The target is a GCN5-related N-acetyltransferase from Shewanella, or possibly one domain of it. The site combines a strand near its N-terminus, neighbouring loops, a helix face and the C-terminal tail.

Target sequence: MLELYTDRLRLRSVISSDWDNFLYTHSSEQLNEFVRKPQAESVIRQKFERVLANRDFSEGEWLLTIIEDVHTQDFIGFIGLQNSDAEMGQMQVGYMIHPKAHGQGFASESLQAIIDWACLSFKPHKFIAYCIEQNIASTKVLEKCGFVREGLLRENCKIGEQWFDDCLYGLLAAQRC

The starting design is a 63-residue minibinder: MPAPEIYRLGRKKLLRQFPDATNASFEADPESGLRILAIYKLGGRLRHIAFTLEEIAEVKAEE

Structure prediction before any mutation:
């Protein structure tokens, strides 16, 4: 079980009682506008059960945390790491922040904390992130945390009926450590 | 002692020892429960230091 404290935030492992917040974030059209089309609740449930079952951070799996206000324990969002390539030491990052919590630097605060924790715990080589070019808020968070745009993947992401160009961001652990 | 108070005191202790530390976060020790691990930046490098709960209690007593 992971538990991290920043100045304002608590990052903790997902538990079964987080279902309503997980469902909200994965079914909200607003939050998924630049990520995916809305999915059936049964598909979201299967993803949730997989996250709950995975405790060893196996290759291909997500280590997902809930972001809470450190004092009130109000839900703020979630952030996680995917063990994308254990042999090469590559991890993907991903996060979503509740709309009521946008614009307060919570994404960058939590991303810095989980990256630094991952560096000490796993000694990875590189973090990667994908986001479509139109997702300006996400690109600003990544850049603030030291990620560098490494490429543009033309029509790499289909959301609904539309194709989008996908930006690849990278952060070498040595530059963070 | 509630978790928010533990990490508040841990941050106070860290900054007394390393006033220029930034981006501090704290991990509760998942195995022992007797320590917290401070993770922070100093001089552009990632650092860490462990504090025992006894040391945290001493910080509280000094307030």

All structures and binding outcomes here are computed, not measured.

At the start, the binder's first strand pairs with the target's strand through backbone hydrogen bonds, from binder Phe26 to target Tyr5 and from binder Ala28 to target Glu3. The binder's first helix lies over target Tyr5 and Asp7, while binder Ile39, Leu46 and His48 cover the target helix around Asp116, Trp117 and Leu120. Each mutant is built on the best design so far, called the reference, and its mutations are kept only if it improves on that design.

The first mutant carries E27Q and A50P, and is predicted to bind about as tightly as the reference. Binder Gln27, on the first strand, keeps the hydrogen bond that glutamate makes to target Trp117, though it loses the packing against target Leu4. An amide can accept a hydrogen bond too, so the charge seems dispensable. Binder position 50 makes no lasting contact either way.

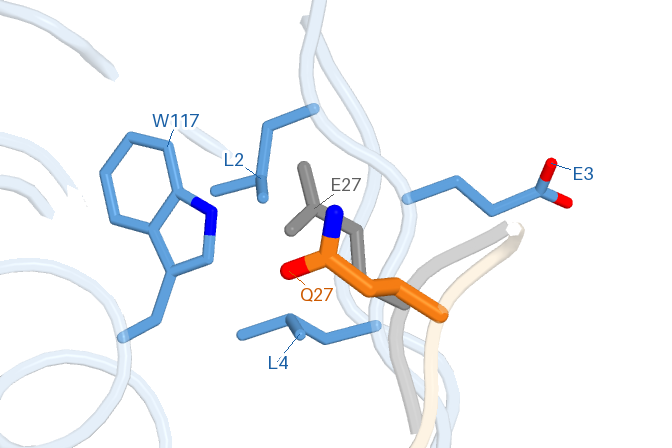
E27Q is shown near target Leu4 and Trp117, with the old side chain gray, the new one orange and target residues blue. In every panel, a dashed line is a polar contact in that particular model; the text counts only contacts that most of the models share.

With P4A and A28I, the mutant outperforms the reference in predicted binding and replaces it. Binder Ala4, in the first helix, settles against target Val70 and His71, which proline only brushes. Binder Ile28 keeps the strand pairing and adds side-chain packing on target Glu3 and Tyr5; its branched shape also suits a strand. Either mutation could be responsible. Elsewhere, binder Ile6 gains contact with target Tyr5, and binder Arg11 loses its salt bridge to target Asp7.

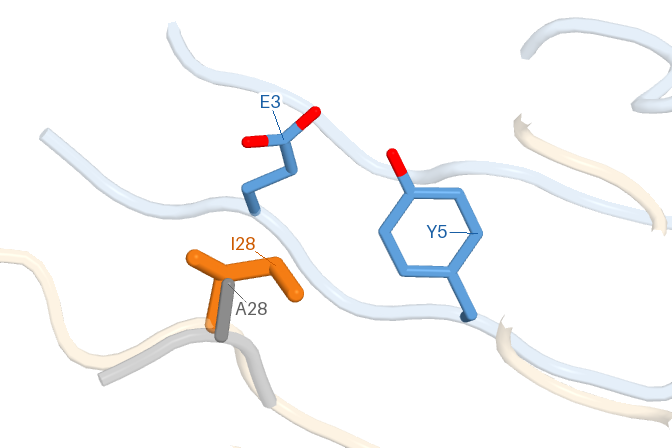
A28I is shown beside target Glu3 and Tyr5.

Together, K41G and R47V push predicted binding sharply downward. In the reference, binder Lys41 on the second strand hydrogen-bonds to the backbone of target Arg176, while binder Arg47 only grazes target Leu120. The mutant cannot be placed reliably, so its contacts are unknown. Glycine has no side chain to make that bond and may also loosen the strand.

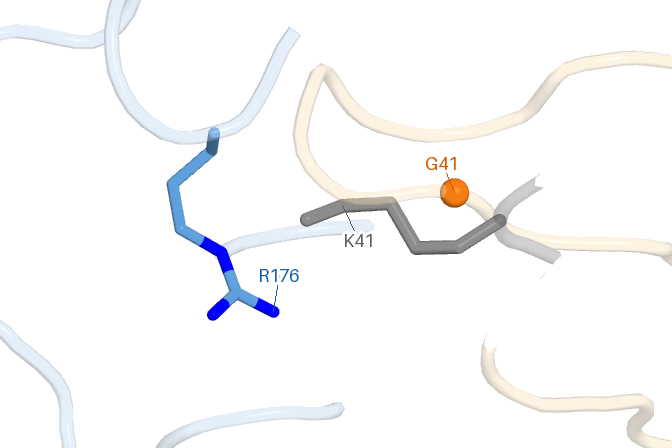
K41G is laid onto the earlier design's pose, near target Arg176.

For L46N and H48W, the prediction is much weaker binding than the reference. On the binder's third strand, Leu46 lies against target Asp116, Leu120 and Cys177, whereas asparagine retains only Cys177. Binder Trp48 contacts target Leu120, as histidine does. Losing leucine's nonpolar cover is a plausible cause, although tryptophan's bulk may contribute.

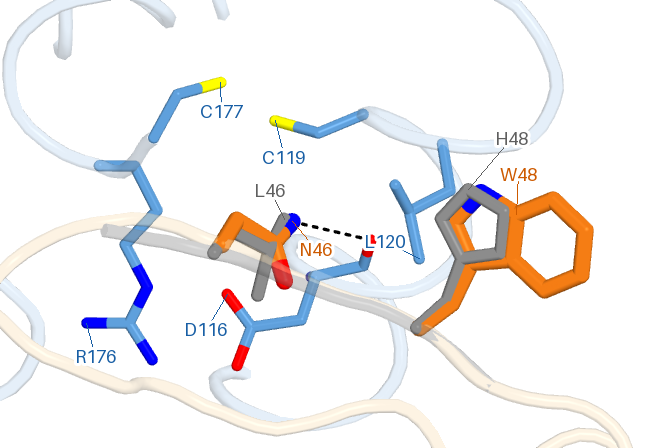
L46N and H48W appear with target Asp116, Leu120 and Cys177.

Binding after I39M and R45V is expected to be greatly reduced. Binder Met39, on the second strand, still reaches target Trp117 and Leu120 but loses Asp116, and binder Ile28 loses its backbone bond to target Glu3. Binder position 45 only skims target Cys177 before and after. Flexible methionine may fit the helix face less well than compact, branched isoleucine.

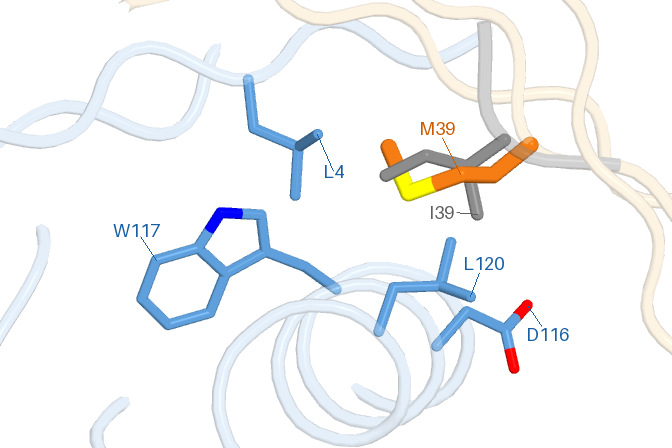
I39M faces target Asp116, Trp117 and Leu120.

The next mutant, Y7F with E27M, is modelled as about as tight a binder as the reference. In the binder's first helix, the ring at position 7 moves from target Thr6 and Asp7 to Tyr5. Binder Met27 packs against target Leu4 and Trp117 without glutamate's hydrogen bond. Binder Arg11 regains its salt bridge while binder Ile28 loses its hold on target Glu3, so gains and losses may cancel.

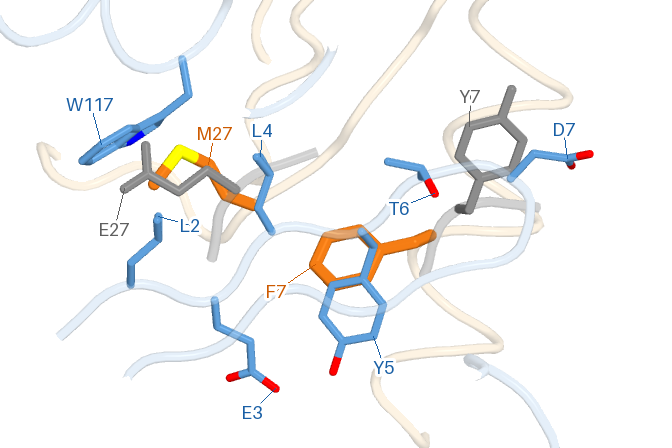
E27M and Y7F are shown with target Leu4, Tyr5, Thr6, Asp7 and Trp117.

Carrying I28A and H48S, the mutant is predicted to underperform the reference. Binder Ala28 keeps its backbone bond and packing with target Glu3 but no longer reaches target Tyr5. Binder Ser48 hardly meets target Leu120, which histidine covers. Both mutations shrink a side chain and give up packing, so either could explain the loss.

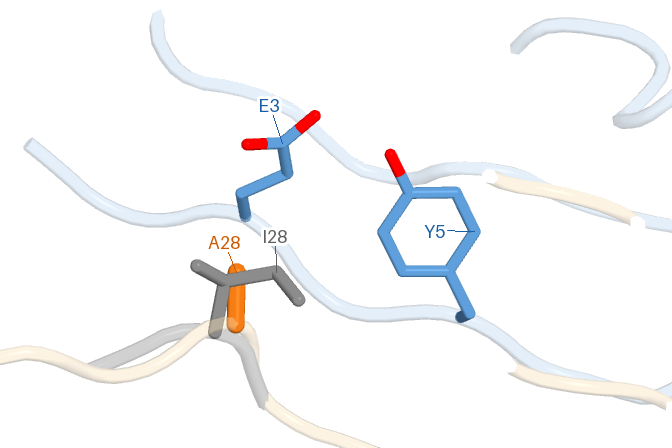
I28A sits next to target Glu3 and Tyr5.

N23Y and I39H drive computed binding far downward. In the reference, binder Asn23 sits in a loop at the fringe of target Gln112, while binder Ile39 rests on the target helix. No trustworthy arrangement emerges for the mutant. A polar histidine beside target Trp117 and Leu120 is a reasonable suspect, but the new tyrosine cannot be excluded.

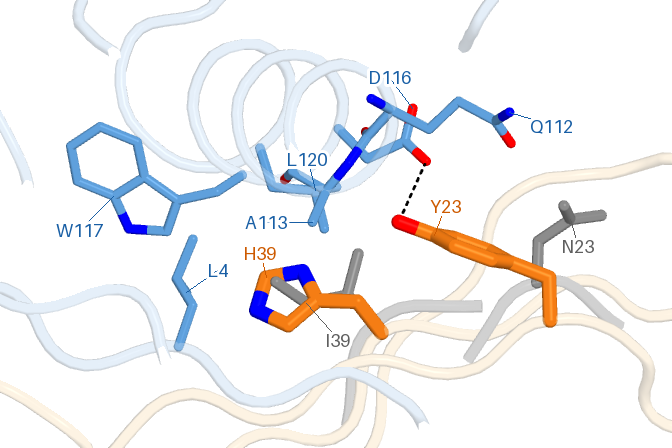
I39H and N23Y appear with target Gln112, Asp116, Trp117 and Leu120.

For N23F and K41E, the computed verdict is greatly weakened binding. Binder Phe23 now lies against target Gln112, and binder Glu41 forms a salt bridge with target Arg176, replacing a close pair of like charges. These apparent gains do not explain the result. Glutamate cannot donate lysine's hydrogen bond to the target backbone, however, and binder Ala3 and Ile6 both leave target Tyr5, which may matter more.

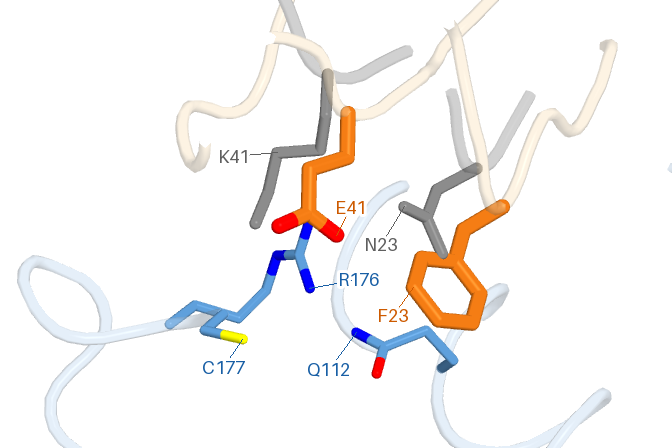
K41E and N23F are drawn with target Gln112, Arg176 and Cys177.

After N23S and F26Y, predicted binding is much reduced. Binder Ser23 remains peripheral, and binder Tyr26 keeps the backbone bond to target Tyr5 while adding packing there. Elsewhere, binder Ile6 loses its packing on target Tyr5, as does binder Ile28 on target Glu3. The contacts offer no clear reason for so large a drop.

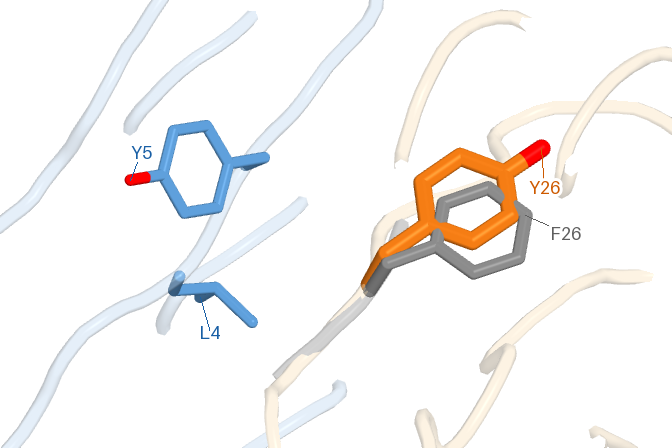
F26Y is shown beside target Leu4 and Tyr5.

The mutant with A3Y and L37R is predicted to be a tighter binder, and becomes the reference. In the binder's first helix, Ala3 contacts only target Tyr5, whereas tyrosine extends to target Arg10 and Gln73 as well. A ring with a polar tip plausibly suits this mixed aromatic and polar patch. On the second strand, binder Arg37 adds a hydrogen bond to target Ser121 where leucine has no stable contact, so the credit may be shared.

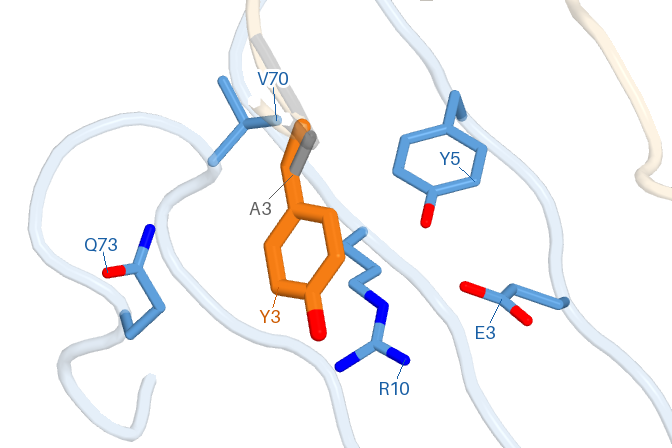
A3Y is shown among target Tyr5, Arg10 and Gln73.

With S25R and K41Q, the mutant roughly matches the reference in predicted binding. Serine at binder position 25 makes only glancing contacts, while arginine packs against target Thr6, Ala113 and Asp116 and forms a salt bridge with the last. Binder Gln41 preserves the bond to the backbone of target Arg176, suggesting that a neutral donor can serve. Binder Ile39 loses target Asp116 and binder Leu46 loses target Cys177, perhaps offsetting the gains.

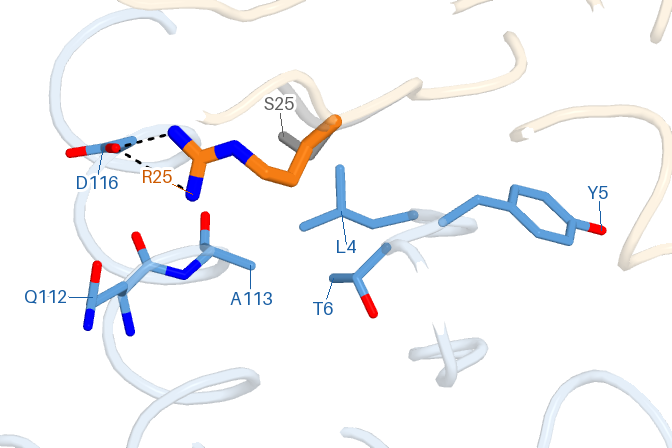
S25R appears with target Thr6, Ala113 and Asp116.

Y3A and Y7F send predicted binding steeply downward. Binder Ala3 gives up target Arg10 and Gln73 and scarcely reaches Tyr5, while binder Phe7 shifts from target Thr6 and Asp7 onto Tyr5. Binder Ala4 and Ile6 also lose contacts. Since Y7F is tolerated alongside E27M, removing the ring at position 3 is the likelier cause.

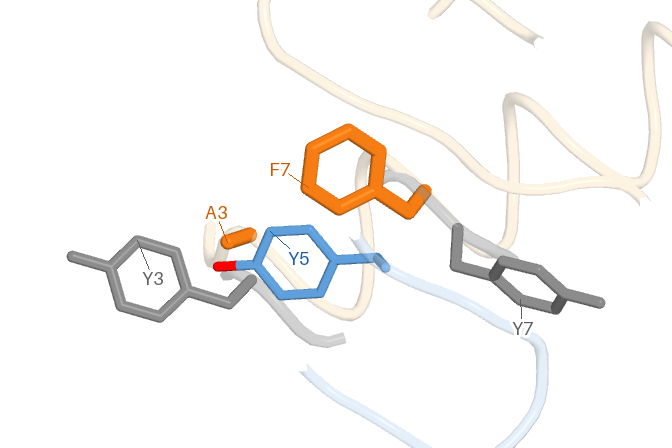
Y3A and Y7F are shown near target Tyr5, with the old binder laid onto the new pose.

For F26V and I39W, the prediction is severely weakened binding. In the reference, binder Phe26 pairs with the target strand and binder Ile39 fits against the target helix. The mutant has no dependable pose to inspect. Tryptophan may be too large for isoleucine's place, and valine may remove support that phenylalanine gives the binder's fold.

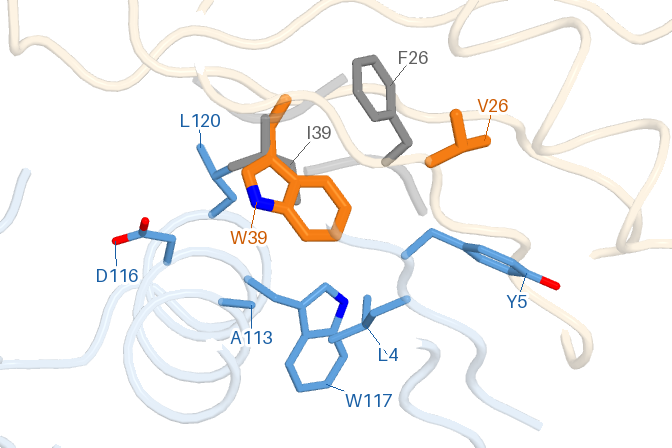
I39W and F26V are drawn with target Tyr5, Asp116, Trp117 and Leu120.

Binding after E27M and P30R is expected to improve, and this mutant becomes the reference. Binder Met27 rests on target Trp117 without the former hydrogen bond. In a binder loop, Pro30 only brushes target Met1, whereas arginine forms a salt bridge with target Glu3. E27M brings no gain when paired with Y7F, which points to the new charge pair without proving it. The gain comes despite binder Arg37 losing its bond to target Ser121 and binder Leu46 losing target Leu120.

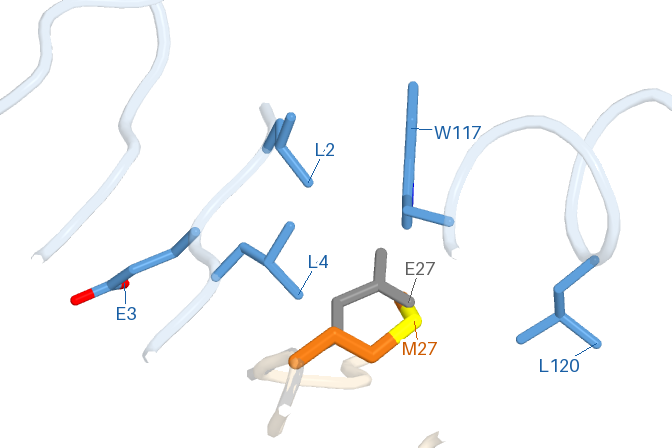
E27M is shown with target Leu4, Trp117 and Leu120.

Combining Y3A with F26Y gives what is modelled as a far looser binder than the reference. Binder Ala3 again fails to span the patch that tyrosine covers, and binder Ala4 and Ile6 lose their packing. Binder Tyr26 adds contact with target Tyr5, evidently without compensating. Each mutation has already appeared in a much poorer mutant, so both may contribute.

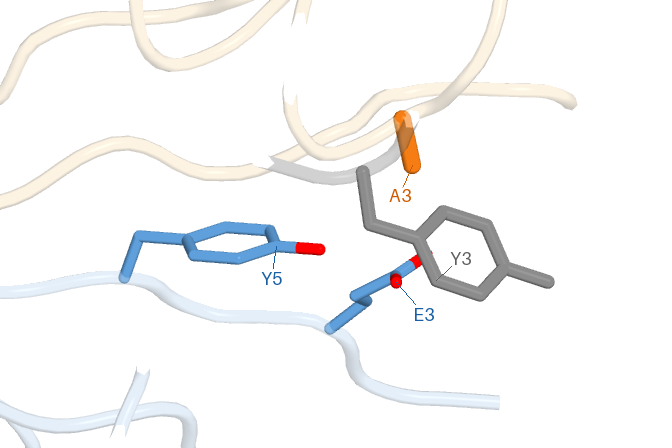
Y3A appears near target Glu3 and Tyr5, with the old binder laid onto the new pose.

With Y3W and M27R, the mutant falls far short of the reference in predicted binding. Binder Trp3 only grazes target Tyr5 and misses Arg10 and Gln73, so a larger ring seems no substitute for tyrosine. Binder Ala4 also leaves target Val70 and His71. Binder Arg27 loses methionine's packing on target Trp117, perhaps because its long, charged side chain prefers solvent.

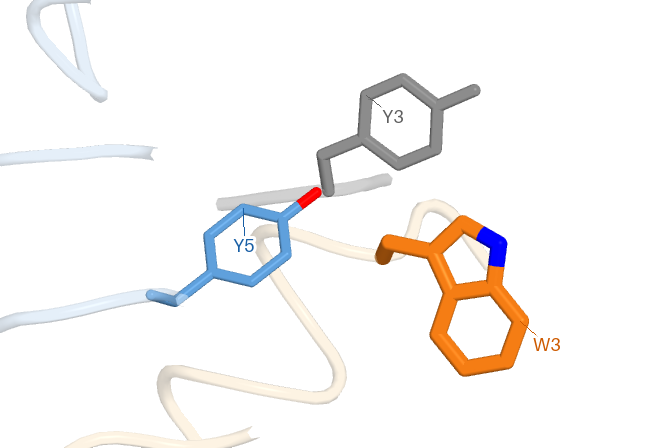
Y3W is shown by target Tyr5, with the old binder laid onto the new pose.

Y7E and I39Y pull computed binding a long way down. In the reference, binder Tyr7 covers target Thr6 and Asp7, and binder Ile39 meets target Asp116, Trp117 and Leu120. The mutant's placement is too uncertain to assign contacts. Glutamate could be repelled by target Asp7, and tyrosine may fit the helix face poorly.

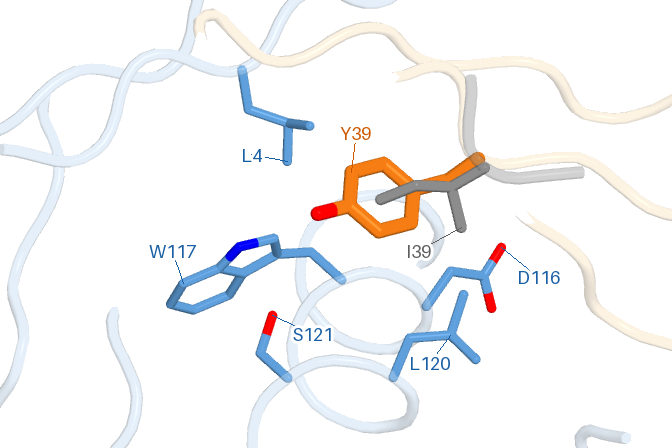
I39Y faces target Asp116, Trp117, Leu120 and Ser121.

After Y3T and M27F, binding is predicted to be greatly reduced. Binder Phe27 reaches target Leu4 and Leu120 as well as Trp117, but binder Thr3 keeps only target Tyr5, and binder Ala4 and Ile6 again lose their packing. Similar losses accompany every replacement of binder Tyr3, suggesting that it helps seat the whole first helix.

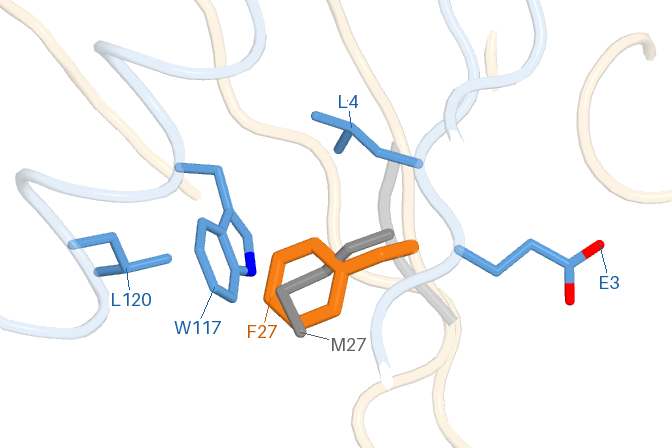
M27F is drawn with target Leu4, Trp117 and Leu120.

The best design overall carries A3Y, P4A, E27M, A28I, P30R and L37R. It has a confidently modelled interface and is predicted to bind far better than the starting design.

Final sequence: MPYAEIYRLGRKKLLRQFPDATNASFMIDRESGLRIRAIYKLGGRLRHIAFTLEEIAEVKAEE

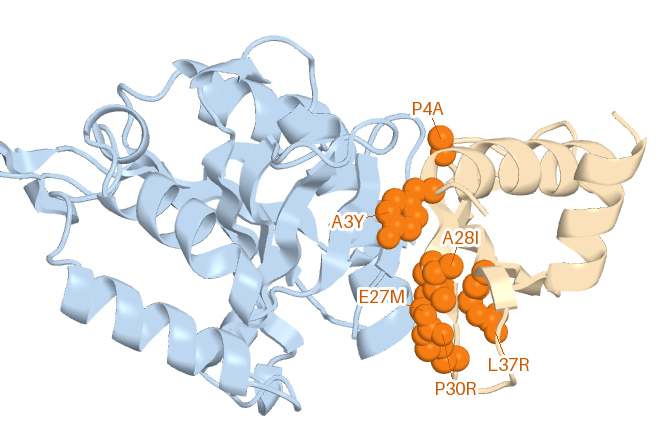
The whole final complex shows the target in pale blue and the binder in pale orange, with side chains that differ from the start as orange spheres.

The predictions favor a binder that pairs its backbone with target Tyr5 and Glu3 through positions 26 and 28, then packs closely on both sides of that strand. On one side, they favor binder Tyr3 across target Tyr5, Arg10 and Gln73, a small Ala4 against target Val70 and His71, and branched, nonpolar Ile6 and Ile28 on target Tyr5. On the other, they favor binder Ile39, Leu46 and His48 over the target helix, with a hydrogen-bond donor at position 41 for the backbone of target Arg176. Binder position 27 accepts glutamate, glutamine or methionine beside target Trp117, and a positive side chain at position 30 appears to suit target Glu3.

Because the mutations come in pairs, the warnings are inferences. The predictions argue against replacing binder Tyr3, Phe26 or Ile39, putting glycine or glutamate at position 41, and giving up the packing at positions 46 and 48. They also discourage pursuing salt bridges at the expense of fit: the one between binder Arg11 and target Asp7 returns in many mutants, and none of them improves on its reference.